User: How does a small protein hold on to a surface that asks for two kinds of chemistry at once? This site offers a β-strand, whose backbone wants hydrogen-bonding partners, beside a helix with a greasy face and charged residues around it. The target is the reverse transcriptase RNase H-like domain-containing protein from Austropuccinia psidii MF-1, and the binder is a 77-residue minibinder.
Target sequence: MPDWNIPFKLYIDACGDGLEAALHQVQIIHDKPTEEPVCYILRHIKPTEARYVASQMKCSCFVWALEKLHYYVYGSVFEVITGCNAVKALLNMKTPNRNICRDAR
Starting binder sequence: PPPIYVLRFVSVGGEAGLSIRRADGDDDDIPPDVLRLAALILRYLIRENRKRAGNDDVRRQIRDFEALYRAVARRLQ

Predicted starting complex, target first:
Amino acid sequence: MPDWNIPFKLYIDACGDGLEAALHQVQIIHDKPTEEPVCYILRHIKPTEARYVASQMKCSCFVWALEKLHYYVYGSVFEVITGCNAVKALLNMKTPNRNICRDAR
Amino acid sequence: PPPIYVLRFVSVGGEAGLSIRRADGDDDDIPPDVLRLAALILRYLIRENRKRAGNDDVRRQIRDFEALYRAVARRLQ
């Protein structure tokens, strides 16, 4: 279970034909701050979204991520990390074998 | 690659805050699409906190988020 008193990091990426979001949380494990993945969600854009400009796509990505993940984002502190390839860069650095959120459809 | 931005929202002990930075730690040049996202998130936080507005800390946080929203909106003009 995520610890709601520790900051959440929501990485959103709305580039190309897809929306991605990765939720991480920093926890103290063995007296060290450790960033742990909580879940990852992905969907293709809809035909109506294909004409959105970048700001609309970022906002759509955030709203969609909240619809799927709102139970995890209610904390005292949270960060939203956004930019083209923000999620891909995160996954390429050090992708742990961690739990994936099963609510992504 | 386009720059990555980090939007940090804090609501602790009756205080609320927002900071926006580039992930590489450079200056304060924040593009309009990031400011529009910040405004959206602030509206979301205001709405969610109003559902819990039975406590002085939450009411102060709502007022702080409303002030931040107005500051972001002015910067978009």
What does the starting design do here?

Expert: Every structure and every verdict on binding below is computed; nothing has been measured. In the starting model, the binder's first strand pairs with the target's strand: the backbones of Tyr5, Leu7, Phe9 and Ser11 bond to those of target Thr82, Val80, Phe78 and Ser76. The binder's first helix lays Leu37, Leu40, Ile41 and Tyr44 over target Cys59, Phe62 and Leu66. Binder Arg8 forms a salt bridge with target Glu79, and binder Asp33 forms one with target Lys58.

User: Start on that helix. What happens with Tyr44 to Leu and Arg52 to Thr together?

Expert: Predicted affinity holds level, so the starting design remains the running best. Tyr44 lies against target Leu66, while Leu44 shifts to target Phe62. Arg52 only grazes target Tyr74, and Thr52 makes no lasting contact. One greasy contact replaces another, which may be why little changes.

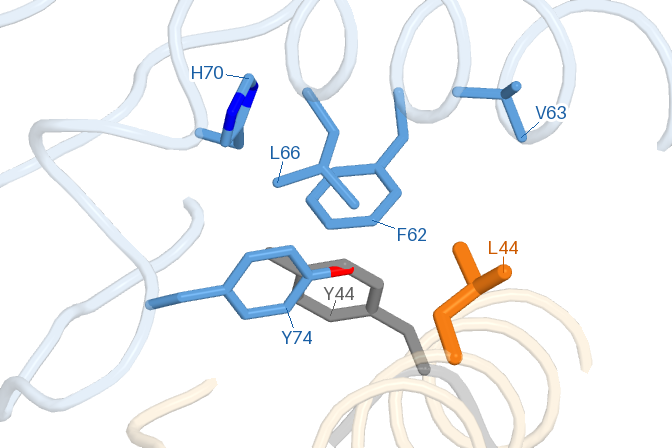
Binder Tyr44 to Leu, with the old side chain in gray, the new one in orange and target residues including Phe62 and Leu66 in blue. In every panel, a dashed line is a polar contact in that particular model; only those that persist from model to model count as bonds in the text.

User: On the first strand, what does Arg8 to Phe do?

Expert: It comes out far behind in the prediction, and the running best stays. Arg8 lies along target Glu79 and pairs with its charge. Phe8 cannot form that salt bridge, a likely part of the loss, though the variant's modelled placement is too uncertain to show new contacts.

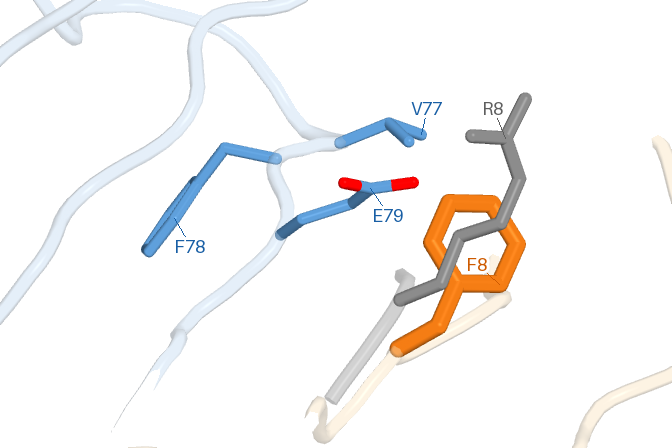
Binder Arg8 to Phe, beside target Val77, Phe78 and Glu79.

User: Next, Val6 to Phe on the strand, paired with Ile41 to Leu on the helix?

Expert: The pair is expected to be a much weaker binder, so it is not carried forward. Val6 touches target Glu79 and Ile81; Ile41 sits among target Phe62, Phe78 and Val80. Neither replacement has a reliable modelled position. Phe is much bulkier than Val and may fit poorly, but the two mutations came together and the blame can't be divided.

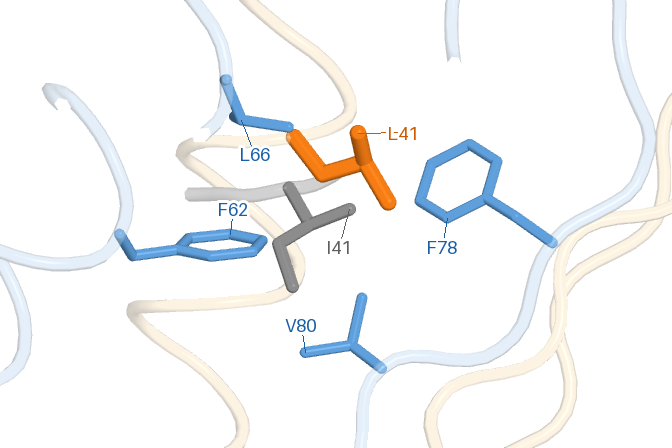
Binder Ile41 to Leu, near target Phe62, Leu66, Phe78 and Val80.

User: And Leu40 to Ile, one turn along the helix from Leu37?

Expert: The modelled interaction gets weaker, and the running best is unchanged. Leu40 rests on target Cys59. Ile is just as greasy and about the same size, so its different branching is the likelier problem, but the model doesn't settle on a dependable pose that would show it.

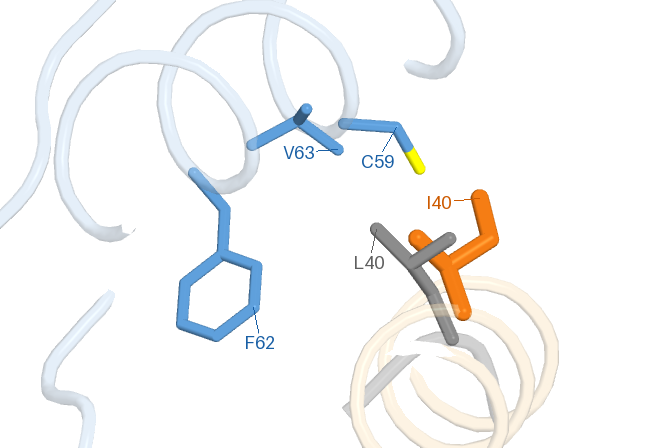
Binder Leu40 to Ile, facing target Cys59, Phe62 and Val63.

User: What about Phe9 to Glu, in the middle of the strand?

Expert: Predicted affinity falls sharply, and the mutation is dropped. Phe9 bonds backbone to backbone with target Phe78 and lays its ring against that same residue. Glu brings a negative charge to a greasy spot, which probably costs a good deal. Its own contacts can't be read with confidence.

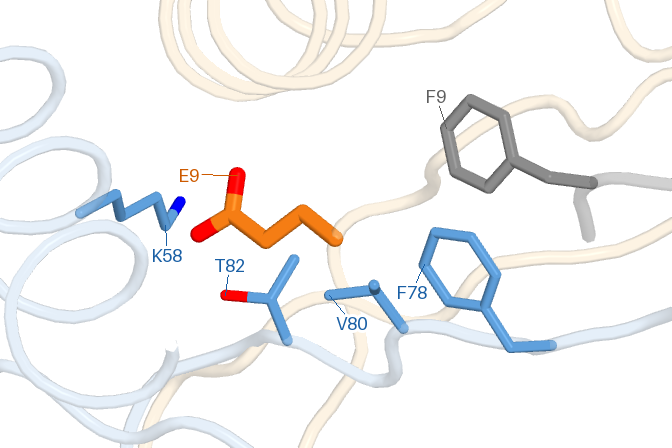
Binder Phe9 to Glu, laid onto the earlier design's pose, near target Phe78 and Val80.

User: Then Leu7 to Gln with Arg8 to Lys, two neighbours on the strand?

Expert: This double mutation falls far behind in the prediction, leaving the running best in place. Leu7 pairs with the backbone of target Val80 and touches its side chain; Arg8 holds target Glu79. Lys keeps the positive charge, so the polar Gln may be the more harmful half, but no variant here separates them and the modelled pose is unreliable.

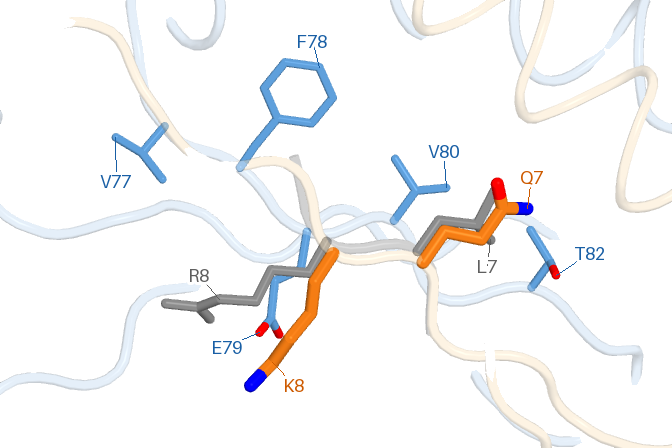
Binder Leu7 to Gln and Arg8 to Lys, near target Glu79 and Val80.

User: Does Leu68 to Ile matter, out on the second helix?

Expert: It is expected to be a weaker binder, and the running best stays. Leu68 has no lasting contact with the target, so the interface doesn't explain the drop. A plausible reading is that Leu68 helps the binder hold its own shape. The variant's placement against the target is uncertain too.

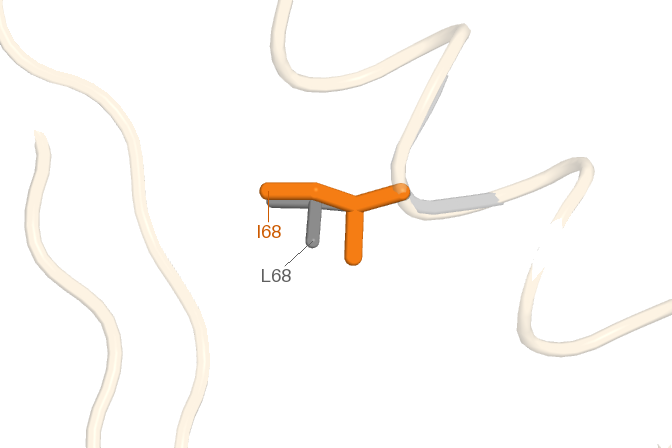
Binder Leu68 to Ile, laid onto the earlier design's pose, with no target residue close enough to draw.

User: Back on the first strand, what does Val12 to Ile do?

Expert: The prediction barely moves, so the running best stays as it is. Val12 touches target Ser76, and Ile12 loses that steady contact. Elsewhere, binder Tyr44 gains one with target Phe62. Position 12 probably contributes little through its side chain.

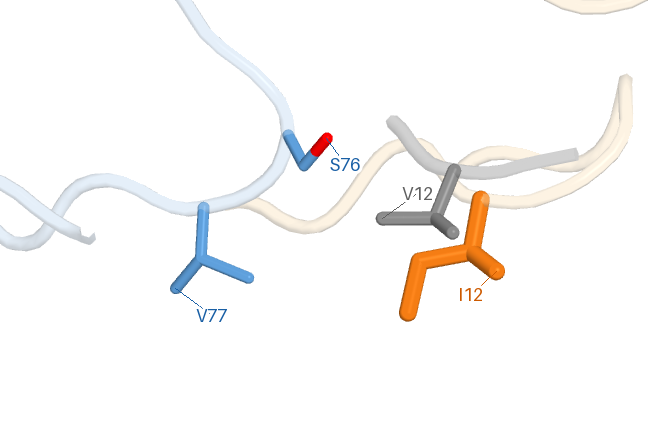
Binder Val12 to Ile, by target Ser76 and Val77.

User: Try the helix again: Tyr44 to Met together with Leu45 to Phe?

Expert: The pair comes out behind in the prediction and isn't kept. Tyr44 lies on target Leu66 and Leu45 on target Phe78. Both replacements are greasy, so polarity alone doesn't account for the result. The larger Phe45 may crowd its surroundings, but the contacts are too poorly defined to say which mutation hurts.

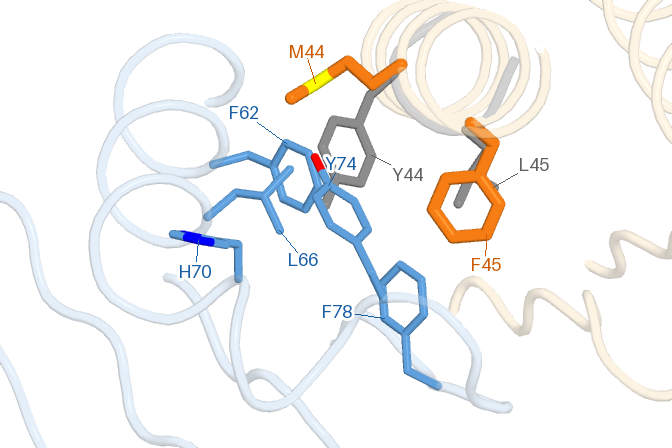
Binder Tyr44 to Met and Leu45 to Phe, near target Leu66 and Phe78.

User: At the far end of the paired strand, how does Ser11 to Asn fare?

Expert: Predicted affinity rises, and this variant becomes the running best. Ser11 bonds to target Ser76 through both its backbone and its side chain; Asn11 keeps the backbone pairing but not the side-chain bond. The gains lie elsewhere: binder Leu40 reaches target Val63, Glu48 reaches His70, and Asn49 bonds to Tyr74. Ile4 and Asp33 lose their contacts with target Ala86 and Ser55. The larger Asn may help the helix end settle, though that is an inference.

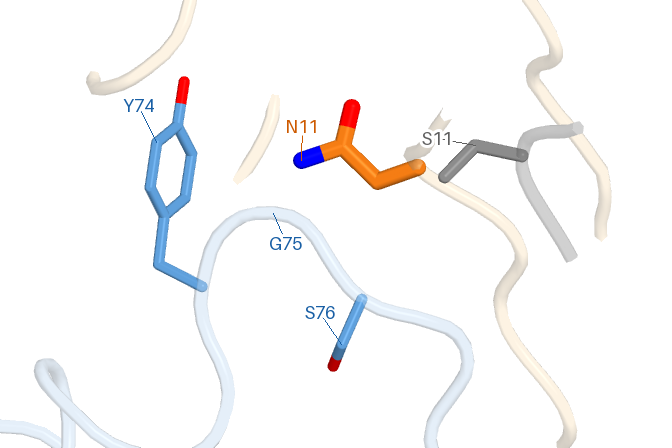
Binder Ser11 to Asn, at target Tyr74, Gly75 and Ser76.

User: With Asn11 in place, what about Asn49 to Asp on the first helix?

Expert: The modelled interaction gets much stronger, and Asp49 joins the running best. Both Asn49 and Asp49 touch target Tyr74 and hydrogen-bond to it, so the local contacts barely differ. What changes is binder Asn11: its side chain now bonds to the backbones of target Val73 and Gly75, and its own backbone pairs with Gly75. Those extra bonds are the likeliest source of the gain.

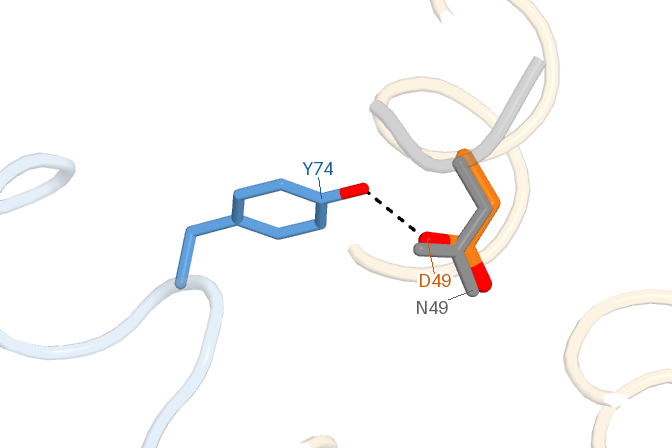
Binder Asn49 to Asp, beside target Tyr74.

User: What if Leu40 becomes Arg?

Expert: It is expected to be a weaker binder, so Leu40 stays. Arg40 still touches target Cys59 and Val63, binder Ile41 adds target Leu66, and binder Arg47 gains a salt bridge with target Glu67. The prediction drops despite all that, perhaps because a charged side chain suits this greasy patch poorly.

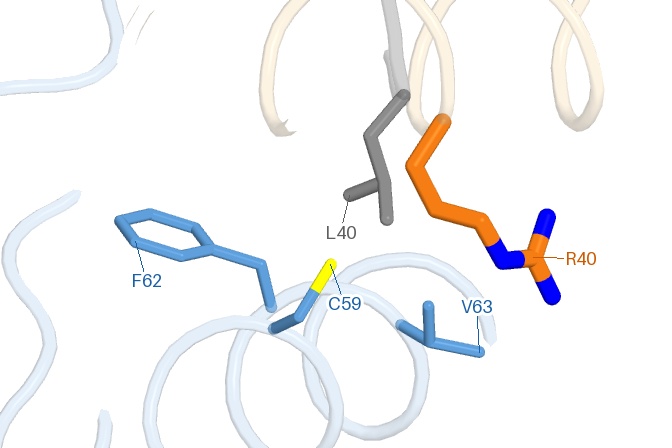
Binder Leu40 to Arg, over target Cys59, Phe62 and Val63.

User: Now Ile4 to Thr in the leading loop, with Leu37 to Phe on the helix?

Expert: Together they come out ahead in the prediction and become the running best. Ile4 only brushes target residues 81 to 84, while Thr4 settles on target Asn85. Leu37 touches target Phe62; Phe37 covers both Phe62 and Lys58. Binder Ile41 also gains Phe62, and Tyr44 gains Val73. The broad aromatic ring plausibly helps, but the credit belongs to the pair.

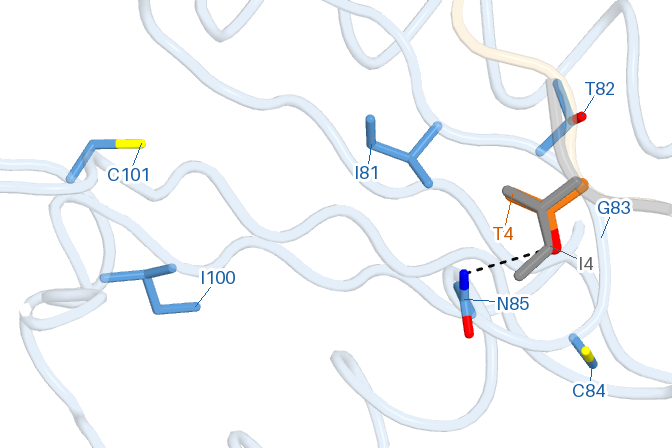
Binder Ile4 to Thr, near target Thr82, Gly83, Cys84 and Asn85.

User: And Ile62 to Thr on the second helix?

Expert: There is no real change in predicted affinity, and the running best is kept. Neither Ile62 nor Thr62 has a steady contact with the target, which fits the flat result.

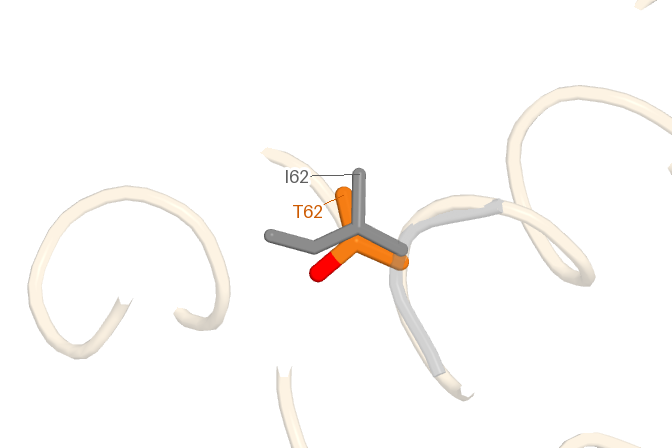
Binder Ile62 to Thr, with no target residue close enough to draw.

User: Next come Glu48 to Asn, on the first helix, and Val58 to Ile, on the second.

Expert: Predicted affinity drops steeply, so neither is kept. Asn48 still touches target His70 and Tyr74, and the backbones of residues 48 and 49 even gain bonds to Tyr74. Binder Tyr5 loses one backbone bond to target Thr82, and Asn11 loses its contact with Tyr74. Position 58 touches nothing on the target in either form. These modest shifts don't explain so large a fall.

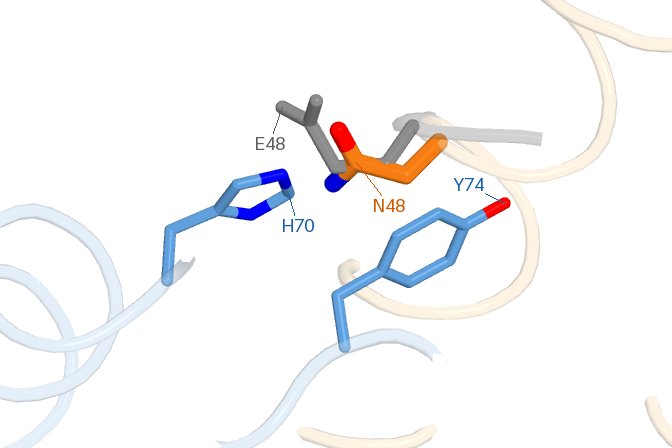
Binder Glu48 to Asn, at target His70 and Tyr74.

User: What does Leu7 to Pro do in the paired strand?

Expert: It falls far behind in the prediction, and the running best stands. Leu7's backbone pairs with that of target Val80. Proline has no backbone N–H to give and fits badly within a β-strand, so disrupted pairing is the likely cause, although the variant's pose is itself unreliable.

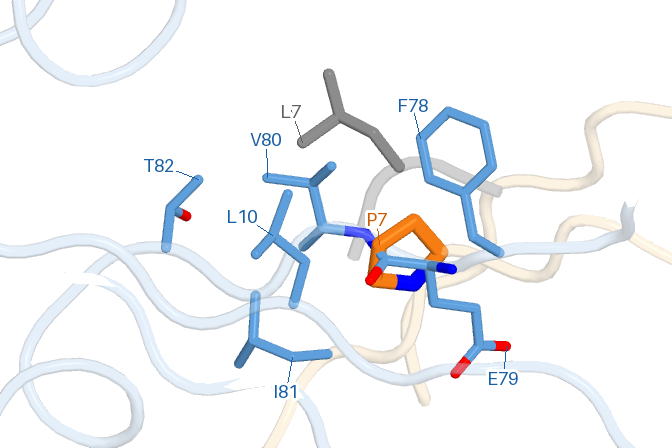
Binder Leu7 to Pro, laid onto the earlier design's pose, near target Glu79, Val80 and Ile81.

User: Could Asn11 to Gln work, combined with Ala53 to Pro in the loop after the first helix?

Expert: This pair is expected to be a far weaker binder, and it is set aside. Gln11's side chain still bonds to the backbones of target Val73, Gly75 and Ser76, but the backbone pairing with Gly75 and Ser76 disappears. Binder Tyr5, Phe9 and Val12 each lose a contact as well. Gln's extra length may disturb the strand, yet Pro53, which doesn't touch the target, can't be ruled out as a cause.

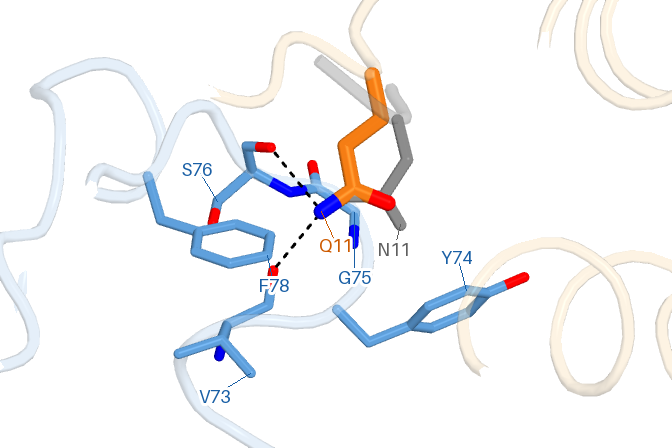
Binder Asn11 to Gln, around target Val73, Tyr74, Gly75 and Ser76.

User: And Val10 to Thr, one residue earlier?

Expert: The prediction comes out essentially even, so Val10 remains. Thr10 touches target Val77 just as Val10 does. Around it, binder Pro31, Asp33 and Arg36 gain contacts with target Cys84 or Leu91, while Tyr5, Phe37 and Leu40 each lose one. Val and Thr are close in size, which may be why the swap is tolerated.

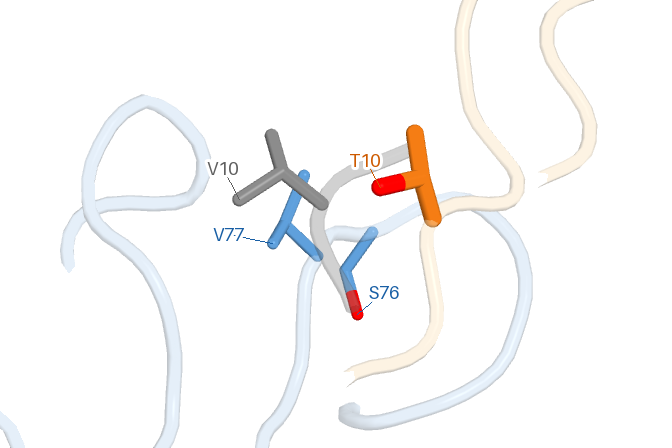
Binder Val10 to Thr, by target Ser76 and Val77.

User: Does Leu40 to Arg behave differently now that Thr4 and Phe37 are present?

Expert: It does worse still: the modelled interaction is much weaker, and Leu40 is retained. Arg40 keeps target Val63 but loses Cys59, and binder Tyr44 lets go of target Val73. As before, a charge on a greasy patch is the probable cost.

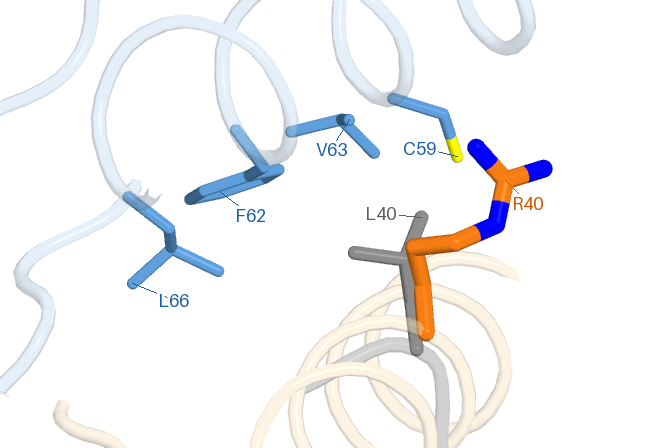
Binder Leu40 to Arg, near target Cys59, Phe62, Val63 and Leu66.

User: So which design finishes as the best, and what does this target want?

Expert: The overall best carries Ile4 to Thr, Ser11 to Asn, Leu37 to Phe and Asn49 to Asp, and is predicted to bind far more strongly than the start.
Final binder sequence: PPPTYVLRFVNVGGEAGLSIRRADGDDDDIPPDVLRFAALILRYLIREDRKRAGNDDVRRQIRDFEALYRAVARRLQ

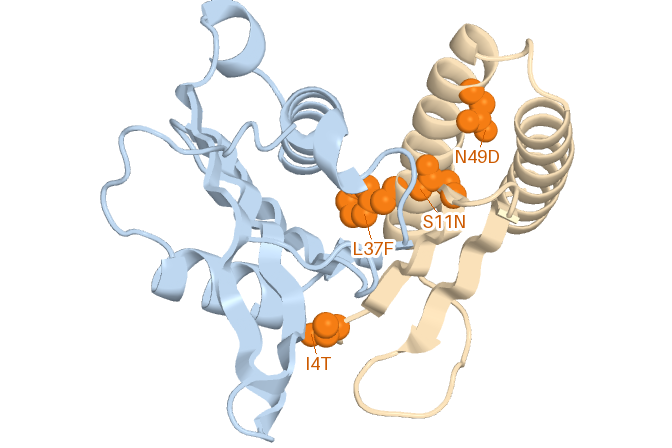
The whole complex, target in pale blue and binder in pale orange, with the side chains that differ from the start shown as orange spheres.

The predictions favor a binder that does two jobs. First, its strand should pair cleanly with target residues 75 to 82. Keep a residue at position 7 that allows this pairing, not proline. Keep a greasy ring at 9 rather than a negative charge, and Arg at 8 to meet target Glu79; Phe there fares badly, while Lys was tried only alongside another mutation. Asn at 11 is favored over Ser, and Gln looks risky, though it was never tested alone. Positions 10 and 12 accept close relatives of Val.

Second, the first helix should cover target Cys59, Phe62, Val63 and Leu66 with greasy side chains. Leu40 is the clearest case, since both Ile and Arg weaken the prediction. Phe37 looks useful, but it arrived with Thr4. Ile41, Tyr44 and Leu45 all touch this surface, although their replacements were tried only in pairs. Near target Tyr74, Asp49 is strongly favored over Asn. Glu48 seems worth keeping, with the doubt that its replacement came with a second mutation.

Finally, contact isn't everything. Leu68 never touches the target, yet changing it to Ile weakens the prediction, while Ile62 tolerates Thr. What to avoid is proline in the paired strand, charge on the greasy patches, and the assumption that a residue far from the interface is free to change.